Side-chain swaps in a nanobody directed at a Serratia antirepressor domain

The target was an antirepressor protein C-terminal domain-containing protein from Serratia, possibly one domain of it: MANKSEVPKDSADLPSLSEDCDRLRNLSDVGDSFGYGRTRFYQWCRGRGFLTLMNAPSAEMISAGYMVTTLSENGYSRVYVTEEGFNFVGDAFREDIQKRMVKL

The starting binder was a nanobody of 122 residues: QVQLVESGGGSVQPGESLRLSCQASGRISNFIAMAWYRQAPGKQRELVARIYNAGGTKYGDSAWGRFTISRDNTRNTVYLQMTSLNVEDTAVYYCNGLEIIDTRRVKSEQYWGRGTQVTVSS

Computed backbone of the complex, before any changes:
Amino acid sequence: MANKSEVPKDSADLPSLSEDCDRLRNLSDVGDSFGYGRTRFYQWCRGRGFLTLMNAPSAEMISAGYMVTTLSENGYSRVYVTEEGFNFVGDAFREDIQKRMVKL
Amino acid sequence: QVQLVESGGGSVQPGESLRLSCQASGRISNFIAMAWYRQAPGKQRELVARIYNAGGTKYGDSAWGRFTISRDNTRNTVYLQMTSLNVEDTAVYYCNGLEIIDTRRVKSEQYWGRGTQVTVSS
């Protein structure tokens, strides 16, 4: 069945798509965005229950679509944060910073 | 090169259901996410539903509560179960696959199907 003129011109050139909606970030880049290095950021994530003690995404983060995992070509697990996850983690991070400032 | 082919579109009346299928020529497990988008005449393409390889899902505002995305890795197929359809759901529905091509830099590529028409009219 032939498509109407609504078919995209080129998949690489889809003007109505937001590339931000498909954006993935590794955890260290997310930490950098908030001013934390990898070690501090992972520790904070574990404390919030976003990562397990083995640095895997918690079941909650997976089911919500906030974090995803895949294997690198070397077979090591890598964790990525979705755009929705970045916003969620960022909100949680700003909340924790605000709480510390209120509790002087 | 992976090709995505949608099927299951058609004409239905308001309140009816449809199930869309997206068959991949390669393994869908190579995609970190697969999704359904739609575009109605005169409107921008919008996310309907996305499923990540770990099982997490996201739904667009228009689909919430009515549509369900799922995947079957053995059949290399992603589904969109649509219920309680209304006229505003009339659109071309596109299958999308997202593959990470550089894990360190988090570079990705998108793959698109040609689309399948869904028309809801009384």
């Amino acid at each position: 069945m032939a498509n109407k003129s609504e078919v995209p011109k080129d998949s690489a050139d889809l003007p109505s798509l937001s590339e931000d909606c498909d954006r993935l970030r590794n955890l260290s880049d997310v930490g950098d965005s908030f001013g934390y290095g990898r070690t501090r950021f992972y520790q904070w994530c574990r404390g919030r229950g976003f990562l397990t003690l083995m640095n895997a995404p918690s079941a909650e983060m997976i089911s919500a679509g906030y974090m995803v995992t895949t294997l690198s070509e070397n077979g090591y697990s890598r964790v990525y944060v979705t755009e929705e996850g970045f916003n969620f983690v960022g909100d949680a991070f700003r909340e924790d910073i605000q709480k510390r400032m209120v509790k002087l | 090169q992976v090709q995505l082919v949608e099927s299951g579109g058609g004409s239905v009346q308001p309140g009816e259901s449809l199930r869309l299928s997206c068959q991949a020529s390669g393994r869908i497990s190579n995609f970190i996410a697969m999704a359904w988008y739609r575009q109605a005449p005169g409107k921008q393409r919008e996310l309907v539903a996305r499923i990540y390889n770990a099982g997490g899902t996201k739904y667009g505002d228009s689909a919430w509560g009515r549509f369900t995305i799922s995947r079957d890795n053995t059949r290399n197929t992603v589904y969109l179960q649509m219920t309680s359809l209304n006229v505003e759901d009339t659109a071309v529905y596109y299958c999308n696959g997202l593959e990470i091509i550089d894990t360190r830099r988090v570079k990705s590529e998108q793959y698109w199907g040609r689309g399948t028409q869904v028309t809801v009219s009384s």

The site on the target comprised strand residues M67 to T70, S72, R78 and Y80, helical residues including K4, I62 to A64 and E84, and loop residues including D22, L24 to N26, G65, Y66 and T82. Residues are numbered sequentially along each chain, without an antibody numbering scheme. However plausible they seem, all structures and binding effects described here were computed, not measured. Each candidate was compared with the working design, the best found up to that point. At the outset this was the starting nanobody, which had no reliably predicted position on the target.

The first candidate carried N53→R and G56→K in the binder's CDR2 loop, and computed binding went down. Despite the added positive charges, the nanobody still had no dependable placement, so no contact could explain the decline.

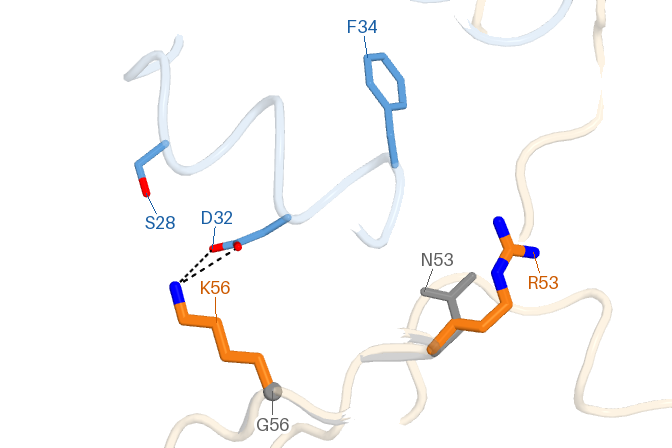
N53→R and G56→K near target S28, D32 and F34, with the old binder overlaid on the new pose, old side chains in gray, new ones in orange and target residues in blue. The close-ups each come from a single predicted structure, whose polar contacts are dashed; the discussion ignores those that don't recur across predictions.

With I100→V and V106→P in CDR3, predicted affinity fell. One swap shortened a hydrophobic side chain and the other constrained the backbone, but no credible interface emerged.

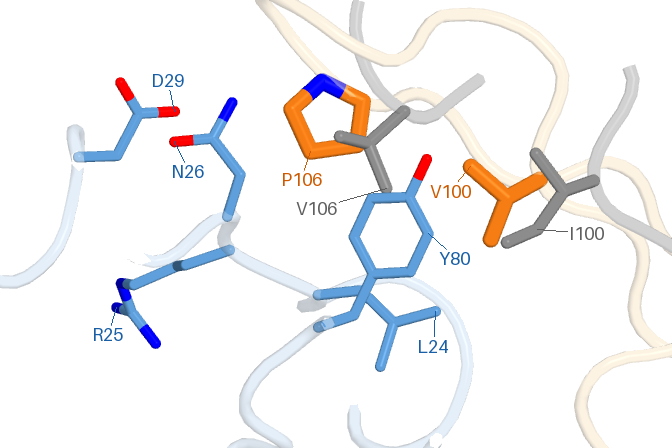
I100→V and V106→P with target L24, R25, N26 and Y80.

The pairing of R50→W in CDR2 with Q110→R in CDR3 was disfavored by the calculation. It removed a positive charge from one loop and added one to the other, leaving the binding mode unresolved.

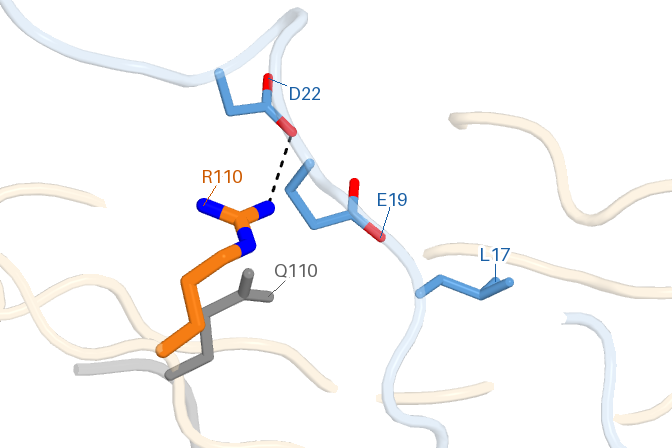
Q110→R with target L17, E19 and D22.

R50→V, Y52→R and T57→S, all in CDR2, left computed binding about level. The binder's V50 now grazed target L17 and its R52 brushed target P15, while S57 had no lasting partner. Such glancing contacts apparently offered little, and the swaps were not kept.

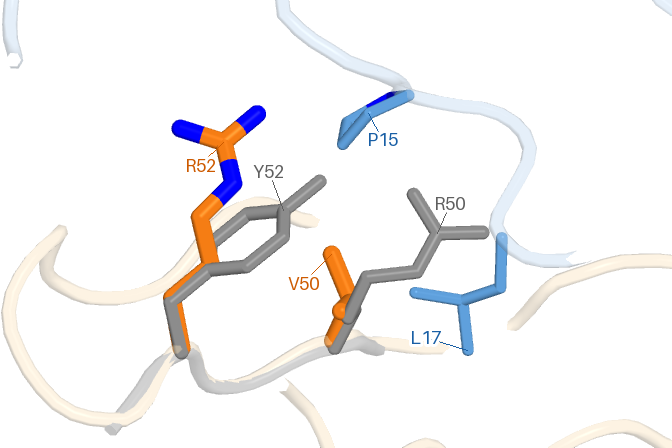
R50→V and Y52→R near target P15 and L17, with the old binder overlaid on the new pose.

Predicted affinity fell when G56→Y and T57→Y in CDR2 were combined with Q110→R. Aromatic rings can bury considerable surface, but these found no definite place on the target.

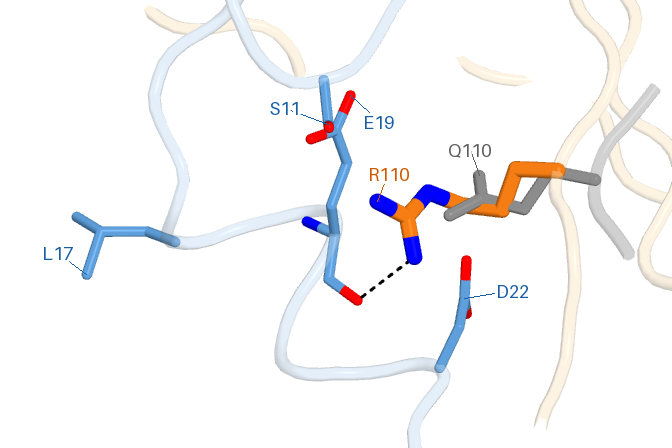
Q110→R with target S11, L17, E19 and D22.

The next candidate combined R50→K and G56→Y with T103→G in CDR3, and computed binding went down. Its placement was too uncertain to show whether the altered charged group, the added ring or the more flexible loop mattered.

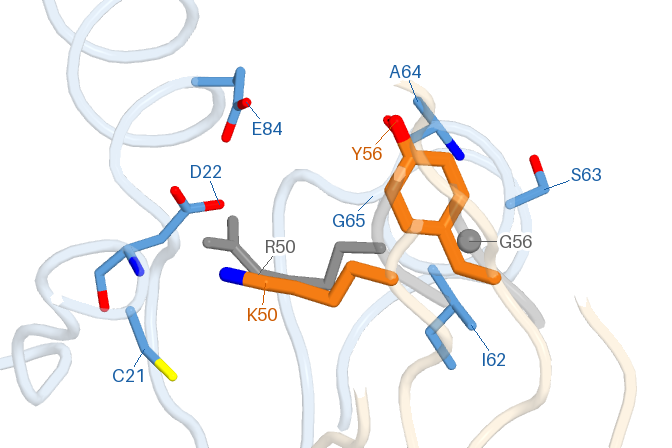
R50→K and G56→Y with target D22, I62 to G65 and E84.

Y52→F with T103→D was disfavored by the calculation. Removing a hydroxyl from CDR2 and adding a short acidic side chain to CDR3 yielded no trustworthy contacts.

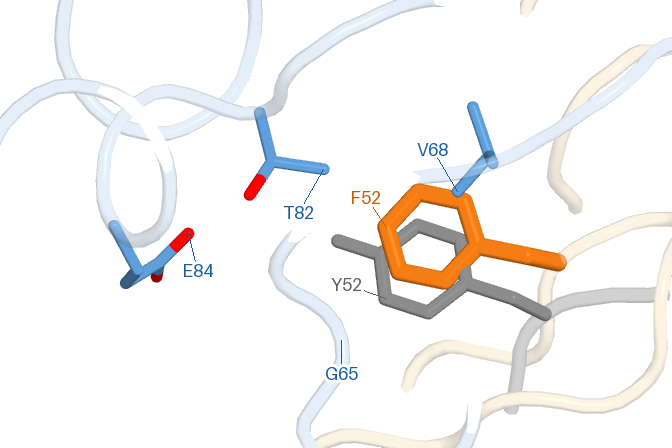
Y52→F with target G65, V68, T82 and E84.

For the CDR3 swaps I100→T and R104→Y, predicted affinity fell. The loop exchanged a hydrophobic residue for a polar one and a charge for a ring, without settling on the target.

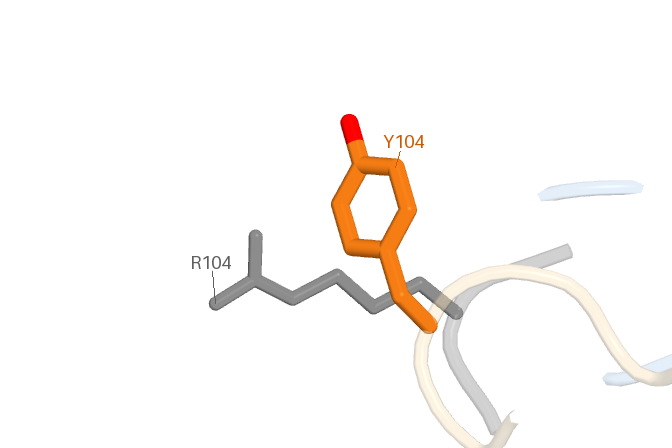
R104→Y, with the old binder overlaid on the new pose and no target residue near enough to draw.

Computed binding went down with R50→N and Y52→H. Both placed smaller polar side chains in CDR2, and the complex remained too ill defined to suggest a cause.

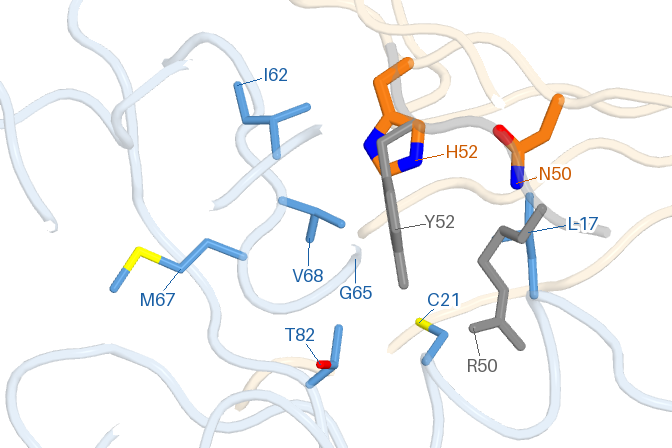
R50→N and Y52→H with target I62, G65, M67, V68 and T82.

A candidate bearing Y52→A, A54→F and R104→M was disfavored by the calculation. Moving aromatic bulk along CDR2 and removing a CDR3 charge gave no interpretable interface, and the starting sequence remained the working design.

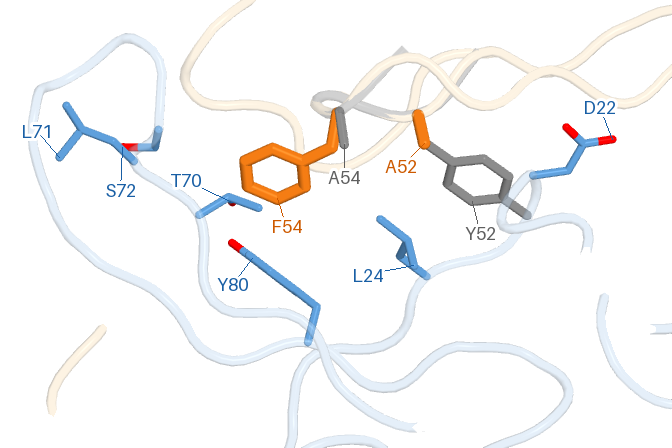
Y52→A and A54→F near target L24, T70, L71 and Y80, with the old binder overlaid on the new pose.

With N53→I and K58→R in CDR2 and T103→E in CDR3, predicted affinity rose sharply. The previously unplaced nanobody now took up a defined position. Its R58 hydrogen-bonded to the backbone of target A64 and lay against G65 and E84, while its E103 packed against target R78 and formed a salt bridge with it. The binder's I53 only skimmed target V68 and T69.

Arginine offers more hydrogen-bond donors than lysine, and glutamate reaches farther than the aspartate tried earlier at 103. R58 and E103 may therefore have anchored separate loops, although no swap was tested alone. All three entered the working design.

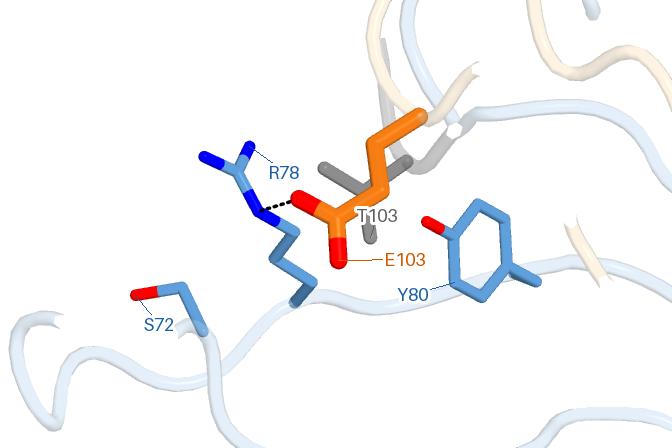
T103→E with target S72, R78 and Y80.

The reversions R58→K and E103→T, together with L98→F in CDR3, sent computed binding far down. The defined pose vanished, taking with it the hydrogen bond to target A64, the salt bridge to R78 and the packing of binder L98 against target L24. This fitted an anchoring role for R58 and E103, but the bulkier F98 might also have disrupted the fit. The working design was unchanged.

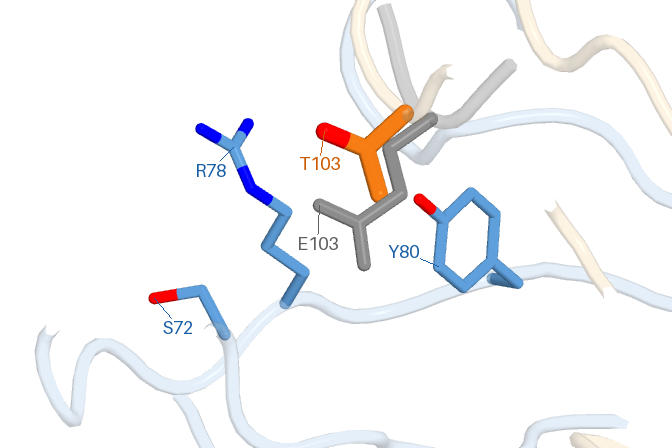
E103→T with target S72, R78 and Y80.

Y52→Q, R58→M and Q110→R together were disfavored by the calculation. The binder's Y52 had covered target G65, V68 and T82; Q52 kept only V68 of these, adding a hydrogen bond to the M67 backbone. M58 rested on target A64 and G65, but its side chain could not donate arginine's hydrogen bond. At binder position 110, a hydrogen bond to target D22 became a salt bridge.

The pose also shifted. Binder I53 gained contact with target L71, but R50 lost its salt bridge to D22 and T57 its backbone hydrogen bond to S63. The losses along CDR2 probably outweighed the new contacts, and the candidate was set aside.

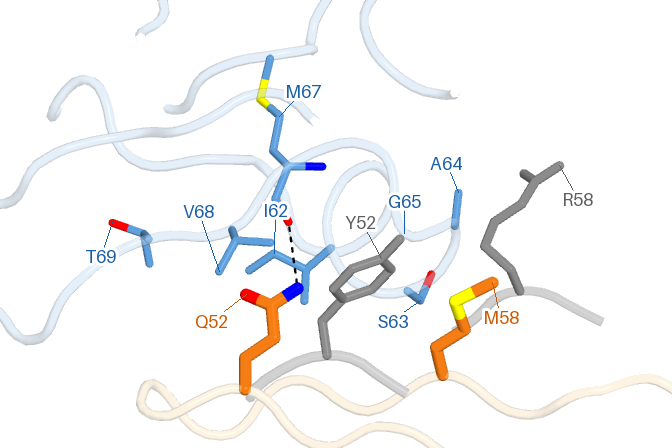
Y52→Q and R58→M with target A64, G65, M67 and V68.

Computed binding went up with N30→D in CDR1 and A54→D in CDR2. The binder's A54 had made only marginal contact with target I62, V68 and T69, whereas D54 packed against I62 and V68 and hydrogen-bonded to the T69 backbone. A short carboxylate is well suited to accepting a bond from an exposed strand amide. Position 30 had no consistent contact before or after, making D54 the likelier contributor, though this was not isolated. Both swaps were retained.

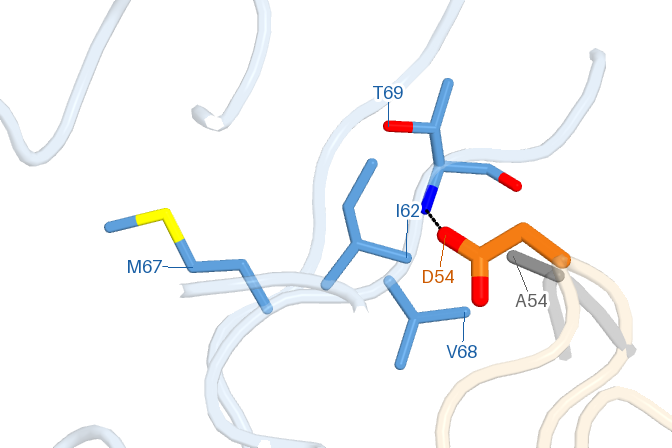
A54→D with target I62, M67, V68 and T69.

When D54→T and G56→P were joined by K107→Y in CDR3, predicted affinity fell steeply. The nanobody lost its defined placement, including the bond from D54 to target T69. Binder G56 had lain lightly against target I62 and S63, and K107 had had no regular partner. Proline cannot adopt many conformations open to glycine and may have distorted CDR2, but its effect could not be separated from the others. None was kept.

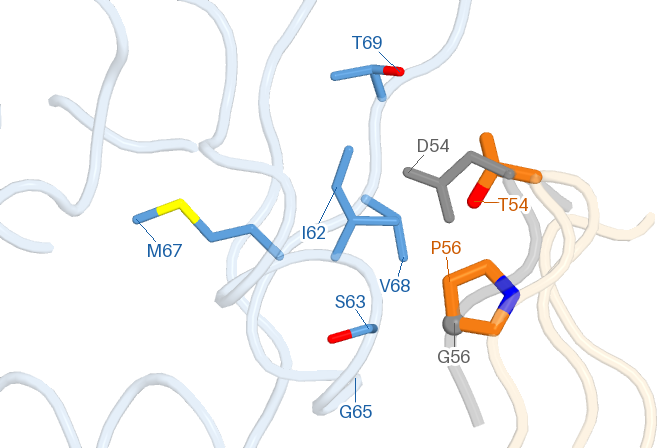
D54→T and G56→P with target I62, S63, V68 and T69.

The calculation favored I32→V and M34→V in CDR1 combined with Q110→S. The smaller V32 still packed against target L24 and V68 but gave up Y80, which binder I100 picked up as the pose shifted. Position 34 had no persistent contact in either form, and S110 lost glutamine's faint contact with target D22.

Trimming these side chains may have let CDR3 settle differently. However, binder R50 lost its salt bridge to D22 and R104 approached the like charge of target R78, so the contacts did not clearly explain the gain. The three swaps were adopted.

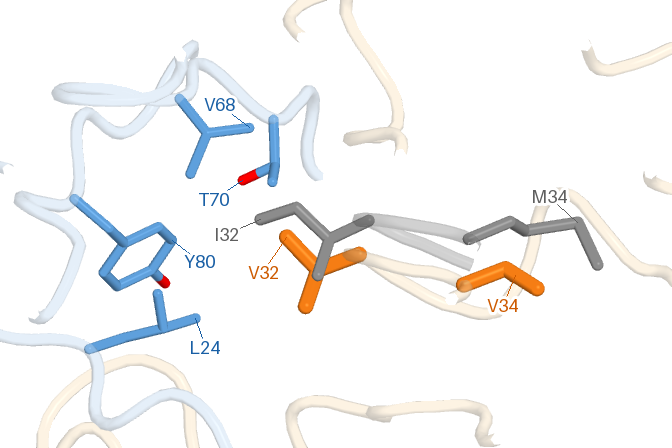
I32→V and M34→V with target L24, V68, T70 and Y80.

This candidate was the best overall, with a confidently modelled interface and predicted affinity far above that of the start. It carried N30→D, I32→V, M34→V, N53→I, A54→D, K58→R, T103→E and Q110→S: QVQLVESGGGSVQPGESLRLSCQASGRISDFVAVAWYRQAPGKQRELVARIYIDGGTRYGDSAWGRFTISRDNTRNTVYLQMTSLNVEDTAVYYCNGLEIIDERRVKSESYWGRGTQVTVSS

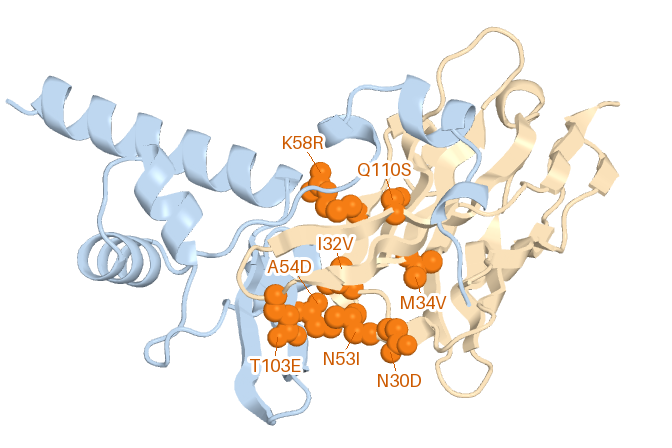
The whole final complex, with the target in pale blue, the binder in pale orange and side chains differing from the start as orange spheres.

Taken together, the predictions favored polar anchors around a hydrophobic patch. In CDR2, these were an arginine at 58 bonding to target A64 and Y66, an aspartate at 54 bonding to the T69 backbone, and R50 pairing with E84. The backbone of binder T57 bonded to that of target S63, and the broad ring of Y52 covered G65, V68 and T82. In CDR3, a glutamate at 103 paired with target R78 while its backbone bonded to Y80. Aliphatic side chains at binder positions 32, 98, 100 and 106 surrounded target L24, extending to V68 and Y80.

The predictions argued against giving up R58, D54 or E103, and against proline at 56, phenylalanine at 98 or arginine at 110. No candidate that replaced Y52 improved computed binding. Because every swap was made alongside others, these cautions applied most firmly to the combinations tested.